# Mutations in a minibinder against the NrtR winged helix protein

The target is a bacterial NrtR DNA-binding winged helix domain-containing protein.

Target sequence: MTIGFAHAELIAVLVAVTGGEPRVMTIRSGEALPSGPFEMGHRTLQSGLREWVQEQTGHPVGYLEQLYTFADRDRNTEILGGRTISISYLGLVREQAARGAGGPAWHGWYSYFPWEDWRAGRPAVLDDIVAHLVAWTKRDRVRQEERLRRVNFAFGSGELAWNEDLVLQRYEILYEAGLVKEAGCPPEVNCGRPMFADHRRILATGIARLRAKIKYRPVVFELMPASFTLLQLQRSVEALAGLTLHKQNFRRLIEQQELVEETGDTTSETGGRPAKLFRYRSEDREYESQI

Starting binder: GKSFSDFFKDEDSVDKFFDSLDDFFNSIDDDMSREEVREEFLKILEKYINPEYKELAKEILEDLFEEYDDFADIIVRFLLALAAEAEKQ

Co-folded model of the target and the binder:
């Protein structure tokens, strides 16, 4: 180890969609993300992380995208001394069985963020959460208006609509208000499952990044099998966004973007109607068809 | 002894340096050349670094740019090298 009082931690946010549920790879019975210290023997940040993921989970990892690097985000740094440099990566994988020294397991990410799942309408947990947030805004008369504006913006209340991208901002307000277990959540509030150190904040960052990316990039196809129905694709996008989408509008968008093509196959059926199978249209194939 | 913050002009400069670094790291794209990334990082560093340590910091950074290709790797290693230097005090 080349550092004496500053530490660098490598952290992986590995995401899959399985059975319509967005899930994250965890270690320590869901208490942590795959992670370990950056060590002098590591050739690169990413290769060091890949070694920790292999040891702890045994799960294959393909391309890793750097989620971002931050220092001074350890909320316990003042208590423990020193700065911690956290380097996190986002990976999109297809879920497989995992075995390793870390006690790996896949957990639904909405177990950590129950207020983020609007697929069945506004989550009931938000009633208690918003009530506690409003009480929190009143505890500081000097900051009351500023805090209420932040709550309304992040949680889509007052005159503002819910913005699914604000996952990190919502978690940070909840932490500041003491409404997540990492910050002392009241026993009567469903504040989701806690994680070790800053890992739930890092997971929130990864979810926010994915929700933003699925609007502009075909990243969802990294999560899909080689062939799929449009309904399977729609359900995966809905799972990641935590929202339902209008079926006809979704189909038009996918067709308009020309991101998928029919395989020519349908699902086999014994008493139901066949569904067309599609595959992601690669850039190489699209480029060649345009020449 | 010395702390990591002693390499910077003052305690506010440490916070501003990391804010600028977060912005810079997220702004790097495929179109930026190696020299452009180095120059932009140096501008951020010179803005907040304690002048007493400017030459040391530049030497460390130059060595890392010679040895490593990945910018995130270089920046993280630079920060750890400064932290290690503070501990020697």
């Amino acid at each position: 180890m080349t550092i004496g009082f500053a530490h660098a931690e490598l952290i992986a946010v590995l995401v899959a969609v399985t059975g319509g549920e967005p899930r994250v790879m965890t270690i320590r019975s869901g208490e942590a993300l795959p992670s370990g210290p950056f060590e002098m023997g590591h050739r690169t940040l990413q290769s060091g992380l890949r070694e920790w993921v292999q040891e702890q989970t045994g799960h294959p990892v393909g391309y890793l995208e750097q989620l971002y690097t931050f220092a001074d985000r350890d909320r316990n740094t003042e208590i423990l001394g020193g700065r911690t440099i956290s380097i996190s990566y986002l990976g999109l994988v297809r879920e497989q069985a995992a075995r390793g020294a870390g006690g790996p397991a896949w957990h639904g990410w909405y177990s950590y963020f129950p207020w983020e799942d609007w697929r069945a309408g506004r989550p009931a947990v938000l009633d208690d959460i918003v009530a506690h947030l409003v009480a929190w805004t009143k505890r500081d008369r000097v900051r009351q208006e500023e805090r209420l504006r932040r709550v309304n913006f992040a949680f889509g209340s007052g005159e503002l609509a819910w913005n699914e991208d604000l996952v990190l901002q919502r978690y940070e307000i909840l932490y500041e208000a003491g409404l997540v277990k990492e910050a002392g959540c009241p026993p009567e509030v469903n504040c989701g499952r806690p994680m070790f150190a800053d890992h739930r904040r890092i997971l929130a960052t990864g979810i926010a990044r994915l929700r933003a990316k699925i609007k502009y990039r075909p990243v969802v196809f990294e999560l899909m099998p080689a062939s799929f129905t449009l309904l399977q694709l729609q359900r995966s996008v809905e799972a990641l966004a935590g929202l339902t989408l209008h079926k006809q509008n979704f189909r038009r968008l996918i067709e308009q973007q020309e991101l998928v093509e029919e395989t020519g196959d349908t699902t086999s059926e014994t008493g139901g109607r066949p569904a067309k199978l599609f595959r992601y249209r690669s850039e190489d194939r699209e480029y060649e068809s345009q020449i | 002894g010395k702390s990591f913050s002693d390499f910077f002009k003052d305690e506010d400069s440490v916070d501003k340096f990391f804010d600028s670094l977060d912005d810079f790291f997220n702004s790097i794209d495929d179109d930026m050349s190696r020299e452009e990334v180095r120059e932009e990082f140096l501008k951020i560093l010179e803005k907040y670094i304690n002048p007493e340590y400017k030459e040391l910091a530049k030497e460390i950074l130059e060595d890392l740019f010679e040895e490593y290709d990945d910018f995130a790797d270089i920046i993280v290693r630079f920060l750890l090298a400064l932290a290690a230097e503070a501990e020697k005090q």

Every structure and binding outcome here comes from computation rather than experiment.

## V14Q

Does V14Q strengthen binding to the target? No, predicted binding stays about the same. Neither valine nor glutamine at this position in binder helix 1 makes a steady target contact, which probably explains the indifference. The starting design remains the baseline.

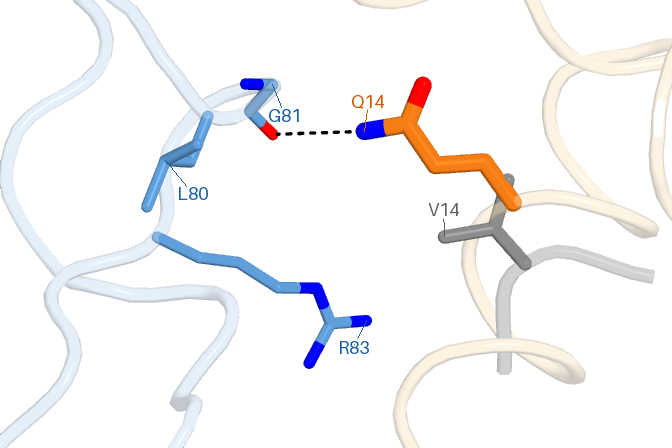
V14Q with target L80, G81 and R83, showing the old side chain in gray, the new one in orange and target residues in blue. The close-ups each come from a single predicted structure, whose polar contacts are dashed; the discussion ignores those that don't recur across predictions.

## A72P+R77G

Is A72P+R77G likely to make the binder stickier? No, it is predicted to be less sticky, and the baseline stands. In binder helix 4, A72 grazes target L45 and Q66, while R77 rests on target F38 and hydrogen-bonds to the backbone of target H42 and R43. The mutant cannot be placed reliably on the target. Losing the arginine may matter, and both proline and glycine tend to destabilize helices, so neither can be singled out.

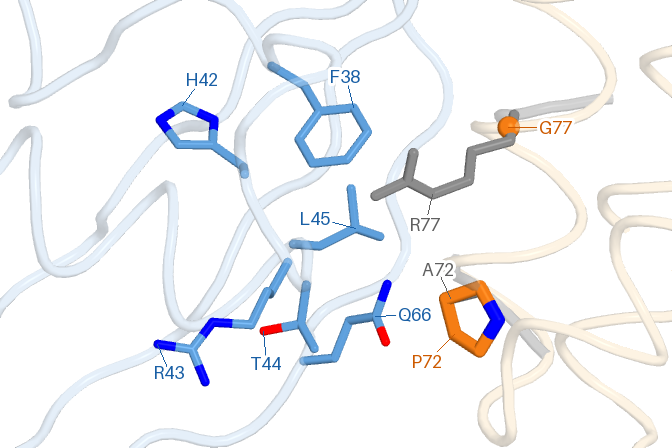
A72P+R77G with target F38, H42, R43, L45 and Q66.

## D22A

Is D22A worth making? Probably, yes: a large gain in binding is predicted. In binder helix 1, D22 brushes target T69 and F70, and the alanine likewise only brushes T69 and A71. However, the binder shifts: its F4 now meets target A6, its F25 meets target I87, and its D15 forms a salt bridge with target R73. A small nonpolar side chain may let the whole helix seat better. This mutant becomes the baseline.

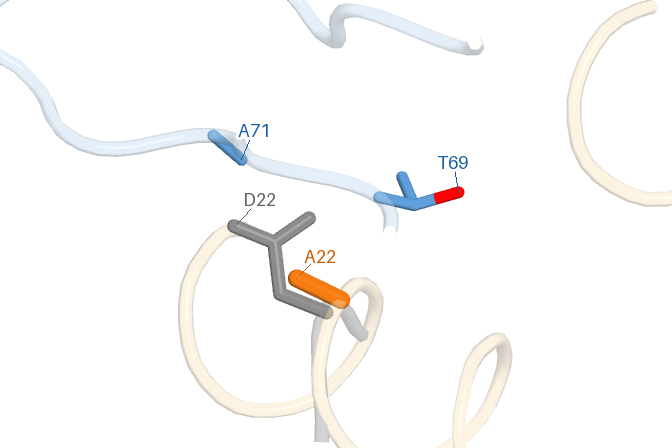
D22A with target T69 and A71, the old binder laid onto the new pose.

## F18E+A72Y

Does F18E+A72Y strengthen binding? No, predicted binding gets much weaker, and neither mutation is kept. Binder F18, in helix 1, lies against target A71 and R83. Glutamate forms a salt bridge with R83 but gives up A71, and binder F4 and F25 also lose packing. Tyrosine at 72 makes the same glancing contacts as alanine. The lost aromatic ring at 18 is a plausible cause, though the pair does not isolate it.

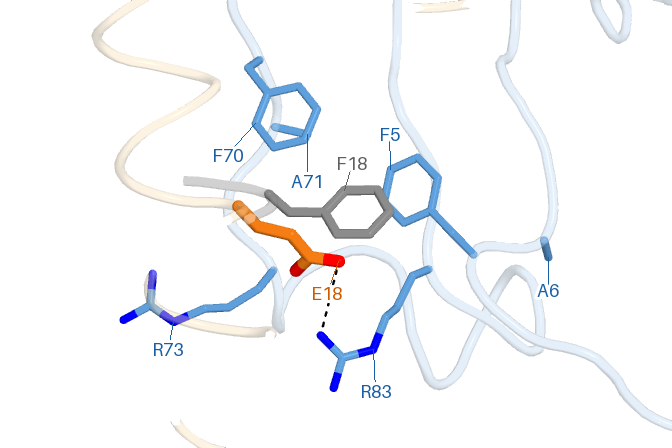
F18E with target F5, A6, A71, R73 and R83.

## R77F

Is R77F likely to make the binder stickier? No, it is predicted to be far less sticky. Phenylalanine keeps the contact with target F38 and adds T44, but cannot make the arginine's hydrogen bonds to the backbone of target M40, H42 and R43. The binder shifts, and its F4 leaves target F5 and A6. Those hydrogen bonds appear to anchor helix 4, which also fits the earlier glycine result. R77 stays.

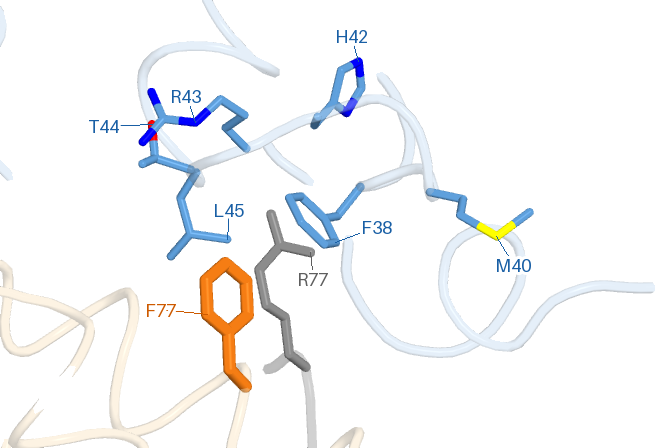
R77F with target F38, M40, H42, R43 and T44.

## A22N

Is A22N worth making? Probably not; binding is predicted to fall sharply. Asparagine presses against target F70, where alanine only skimmed T69 and A71. The binder moves, and its F4 trades target F5 and A6 for target L80. Since neutral asparagine and charged aspartate both trail alanine, size or polarity seems to matter here, beyond charge alone. A22 stays.

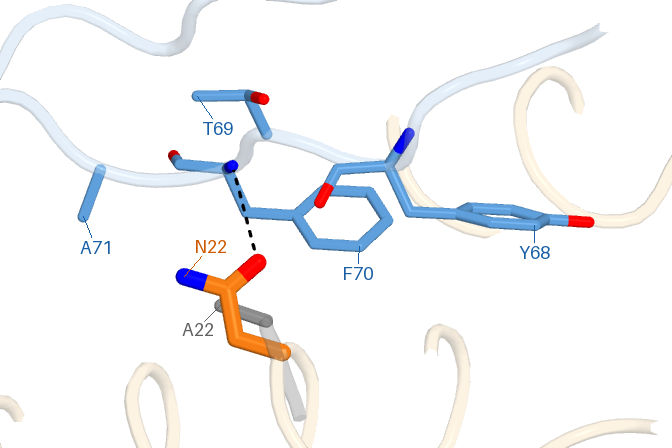
A22N with target Y68, T69, F70 and A71, the old binder laid onto the new pose.

## F25E

Does F25E strengthen binding? No, modelled binding gets much weaker. Binder F25, in helix 1, covers target Q66, T69 and I87. Glutamate hydrogen-bonds to Q66 and T69 and reaches F70, but loses I87, and the shifted binder's F4 comes off target F5 and A6. The new hydrogen bonds apparently cannot replace the ring's nonpolar packing. The baseline is unchanged.

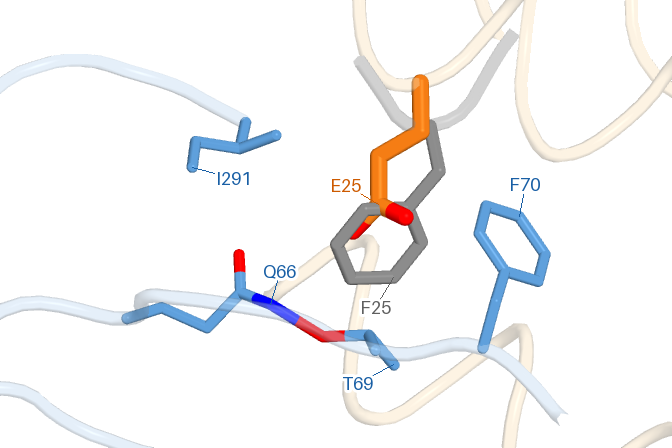
F25E with target Q66, T69 and F70, the old binder laid onto the new pose.

## S3A+A83N

Is S3A+A83N likely to make the binder stickier? Yes, it is predicted to be stickier. In binder helix 4, A83 hardly reaches target A6, whereas asparagine lies against F5 and A6 and hydrogen-bonds to the A6 backbone. In the binder's opening loop, S3 has no steady contact, and alanine lightly touches target T2, I3 and G4.

Binder F4 and S5 also gain hydrogen bonds to the backbone of target I3, and binder E11 to that of target M1. Together the mutations seem to secure the target's N-terminal segment, although their separate shares are unknown. Both enter the baseline.

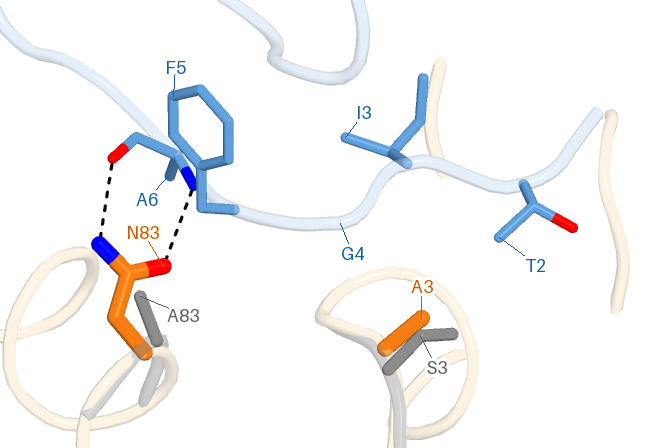
S3A+A83N with target T2, I3, G4, F5 and A6.

## F4W

Is F4W worth making? Not for binding; little change is expected. Tryptophan in the binder's opening loop keeps the backbone hydrogen bonds to target I3 and G4 and the packing against I3, F5 and A6, and adds packing against G4. Phenylalanine seems large enough already, and it stays.

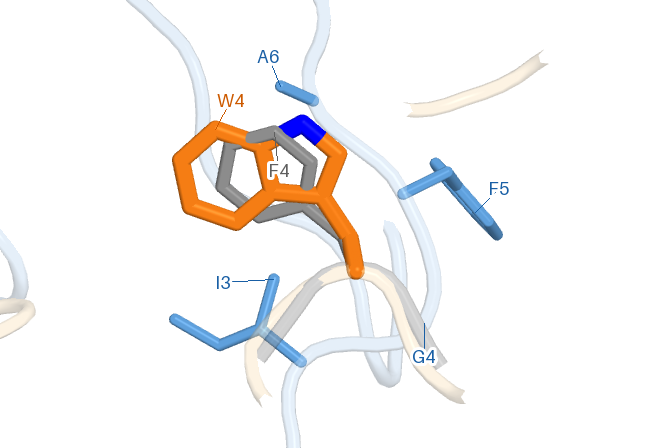
F4W with target I3, G4, F5 and A6.

## F18L+L80K

Does F18L+L80K strengthen binding? No, predicted binding gets much weaker, and the baseline holds. Leucine at binder position 18 keeps target R83 and I85 but loses A71, as glutamate did. In helix 4, lysine still touches target F38 and M40, but brings a charge to the nonpolar patch that binder L80 covered. Either mutation, or both, could be responsible.

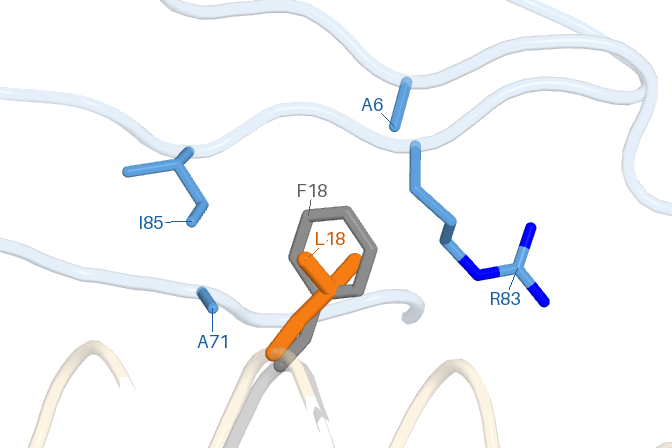
F18L with target A6, A71, R83 and I85.

## V76I

Is V76I likely to make the binder stickier? Yes, a stickier binder is predicted. Binder V76, in helix 4, contacts target A8, F38 and L45. Isoleucine gives up A8 but adds I85 and I87, while binder F25 gains target L45. The extra carbon probably fills this hydrophobic patch more completely. V76I joins the baseline.

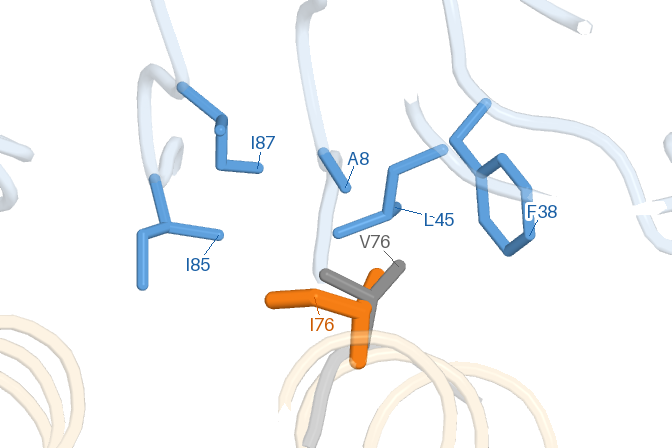
V76I with target A8, F38, L45, I85 and I87.

## D19G

Is D19G worth making? Not for binding, which is expected to stay about level. Binder D19, in helix 1, sits near the like charge of target D72, and glycine has no steady contact. Binder F18 also gains target A6 and T84, so the contacts do not explain the lack of improvement. Glycine's cost to the helix may offset any relief from repulsion. D19 stays.

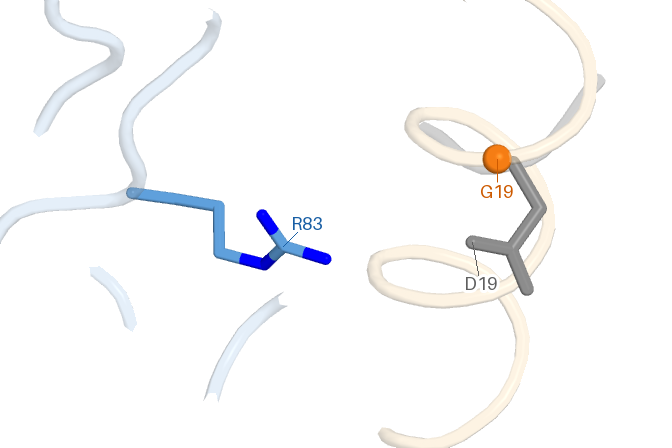
D19G with target R83.

## I76Q+L80N

Does I76Q+L80N strengthen binding? No, computed binding gets much weaker, and the pair is dropped. Glutamine touches target A8 and F38 but loses L45, I85 and I87. Asparagine keeps target M40 but loses F38. Two polar amides probably suit this greasy surface poorly, though their individual costs cannot be separated.

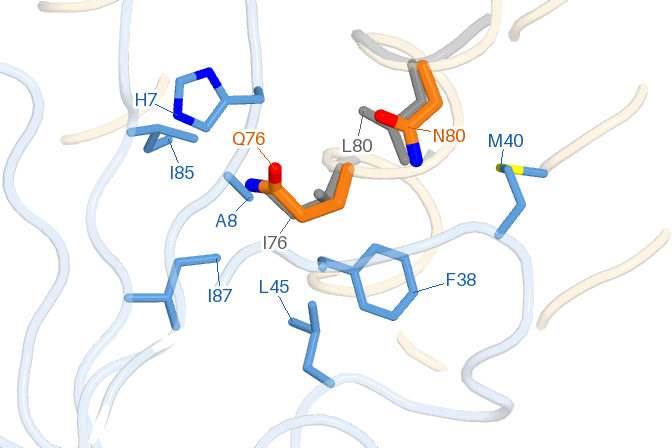
I76Q+L80N with target A8, F38, M40, L45, I85 and I87.

## D15G+A72I

Is D15G+A72I likely to make the binder stickier? No, it is predicted to be less sticky. In binder helix 1, glycine removes the salt bridges from D15 to target R73 and R83. Isoleucine at 72 sits more firmly on target L45 than alanine did, but binder F25 loses target L45, Q66 and I87 while gaining I85. Lost charge pairing, disturbed packing or both may be the cause. Neither mutation is kept.

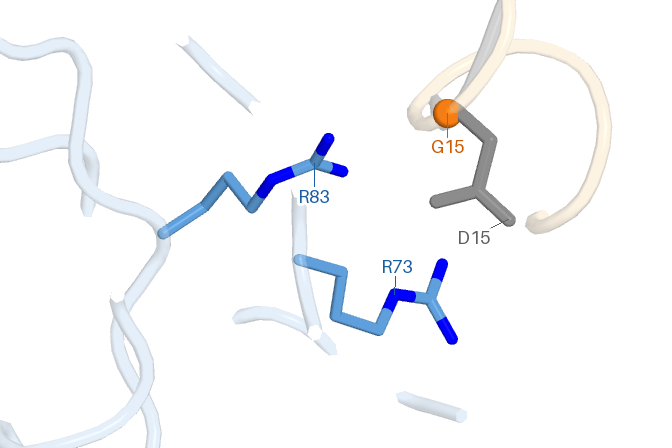
D15G with target R73 and R83.

## S3A+D22A+V76I+A83N

The best design carries these four mutations and is predicted to bind far better than the start, with a confidently modelled interface.

Final binder: GKAFSDFFKDEDSVDKFFDSLADFFNSIDDDMSREEVREEFLKILEKYINPEYKELAKEILEDLFEEYDDFADIIIRFLLALNAEAEKQ

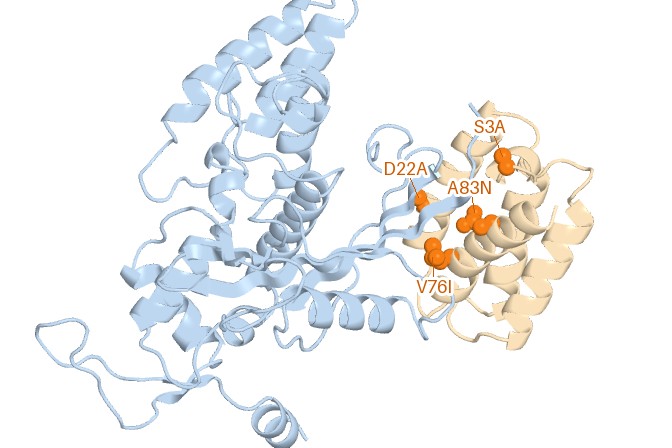
The final complex, with the target in pale blue, the binder in pale orange and the side chains changed by S3A+D22A+V76I+A83N as orange spheres.

Against this target, the predictions favor a nonpolar center: aromatic rings at binder positions 18 and 25, isoleucine at 76 and leucine at 80, together covering target F38, M40, L45, A71, I85 and I87. Around it, they favor binder R77 bonding to the backbone of the target's M40–R43 loop, and binder D15 paired with target R73 and R83. The target's N-terminal segment is best met by an aromatic residue at binder position 4, with binder A3 and N83 together. Position 22 does best small and nonpolar.

The predictions disfavor aspartate or asparagine at 22, glutamate at 25 and replacing R77. On the evidence of paired mutations only, they also disfavor losing D15 or the ring at 18, and placing polar side chains at 76 or 80.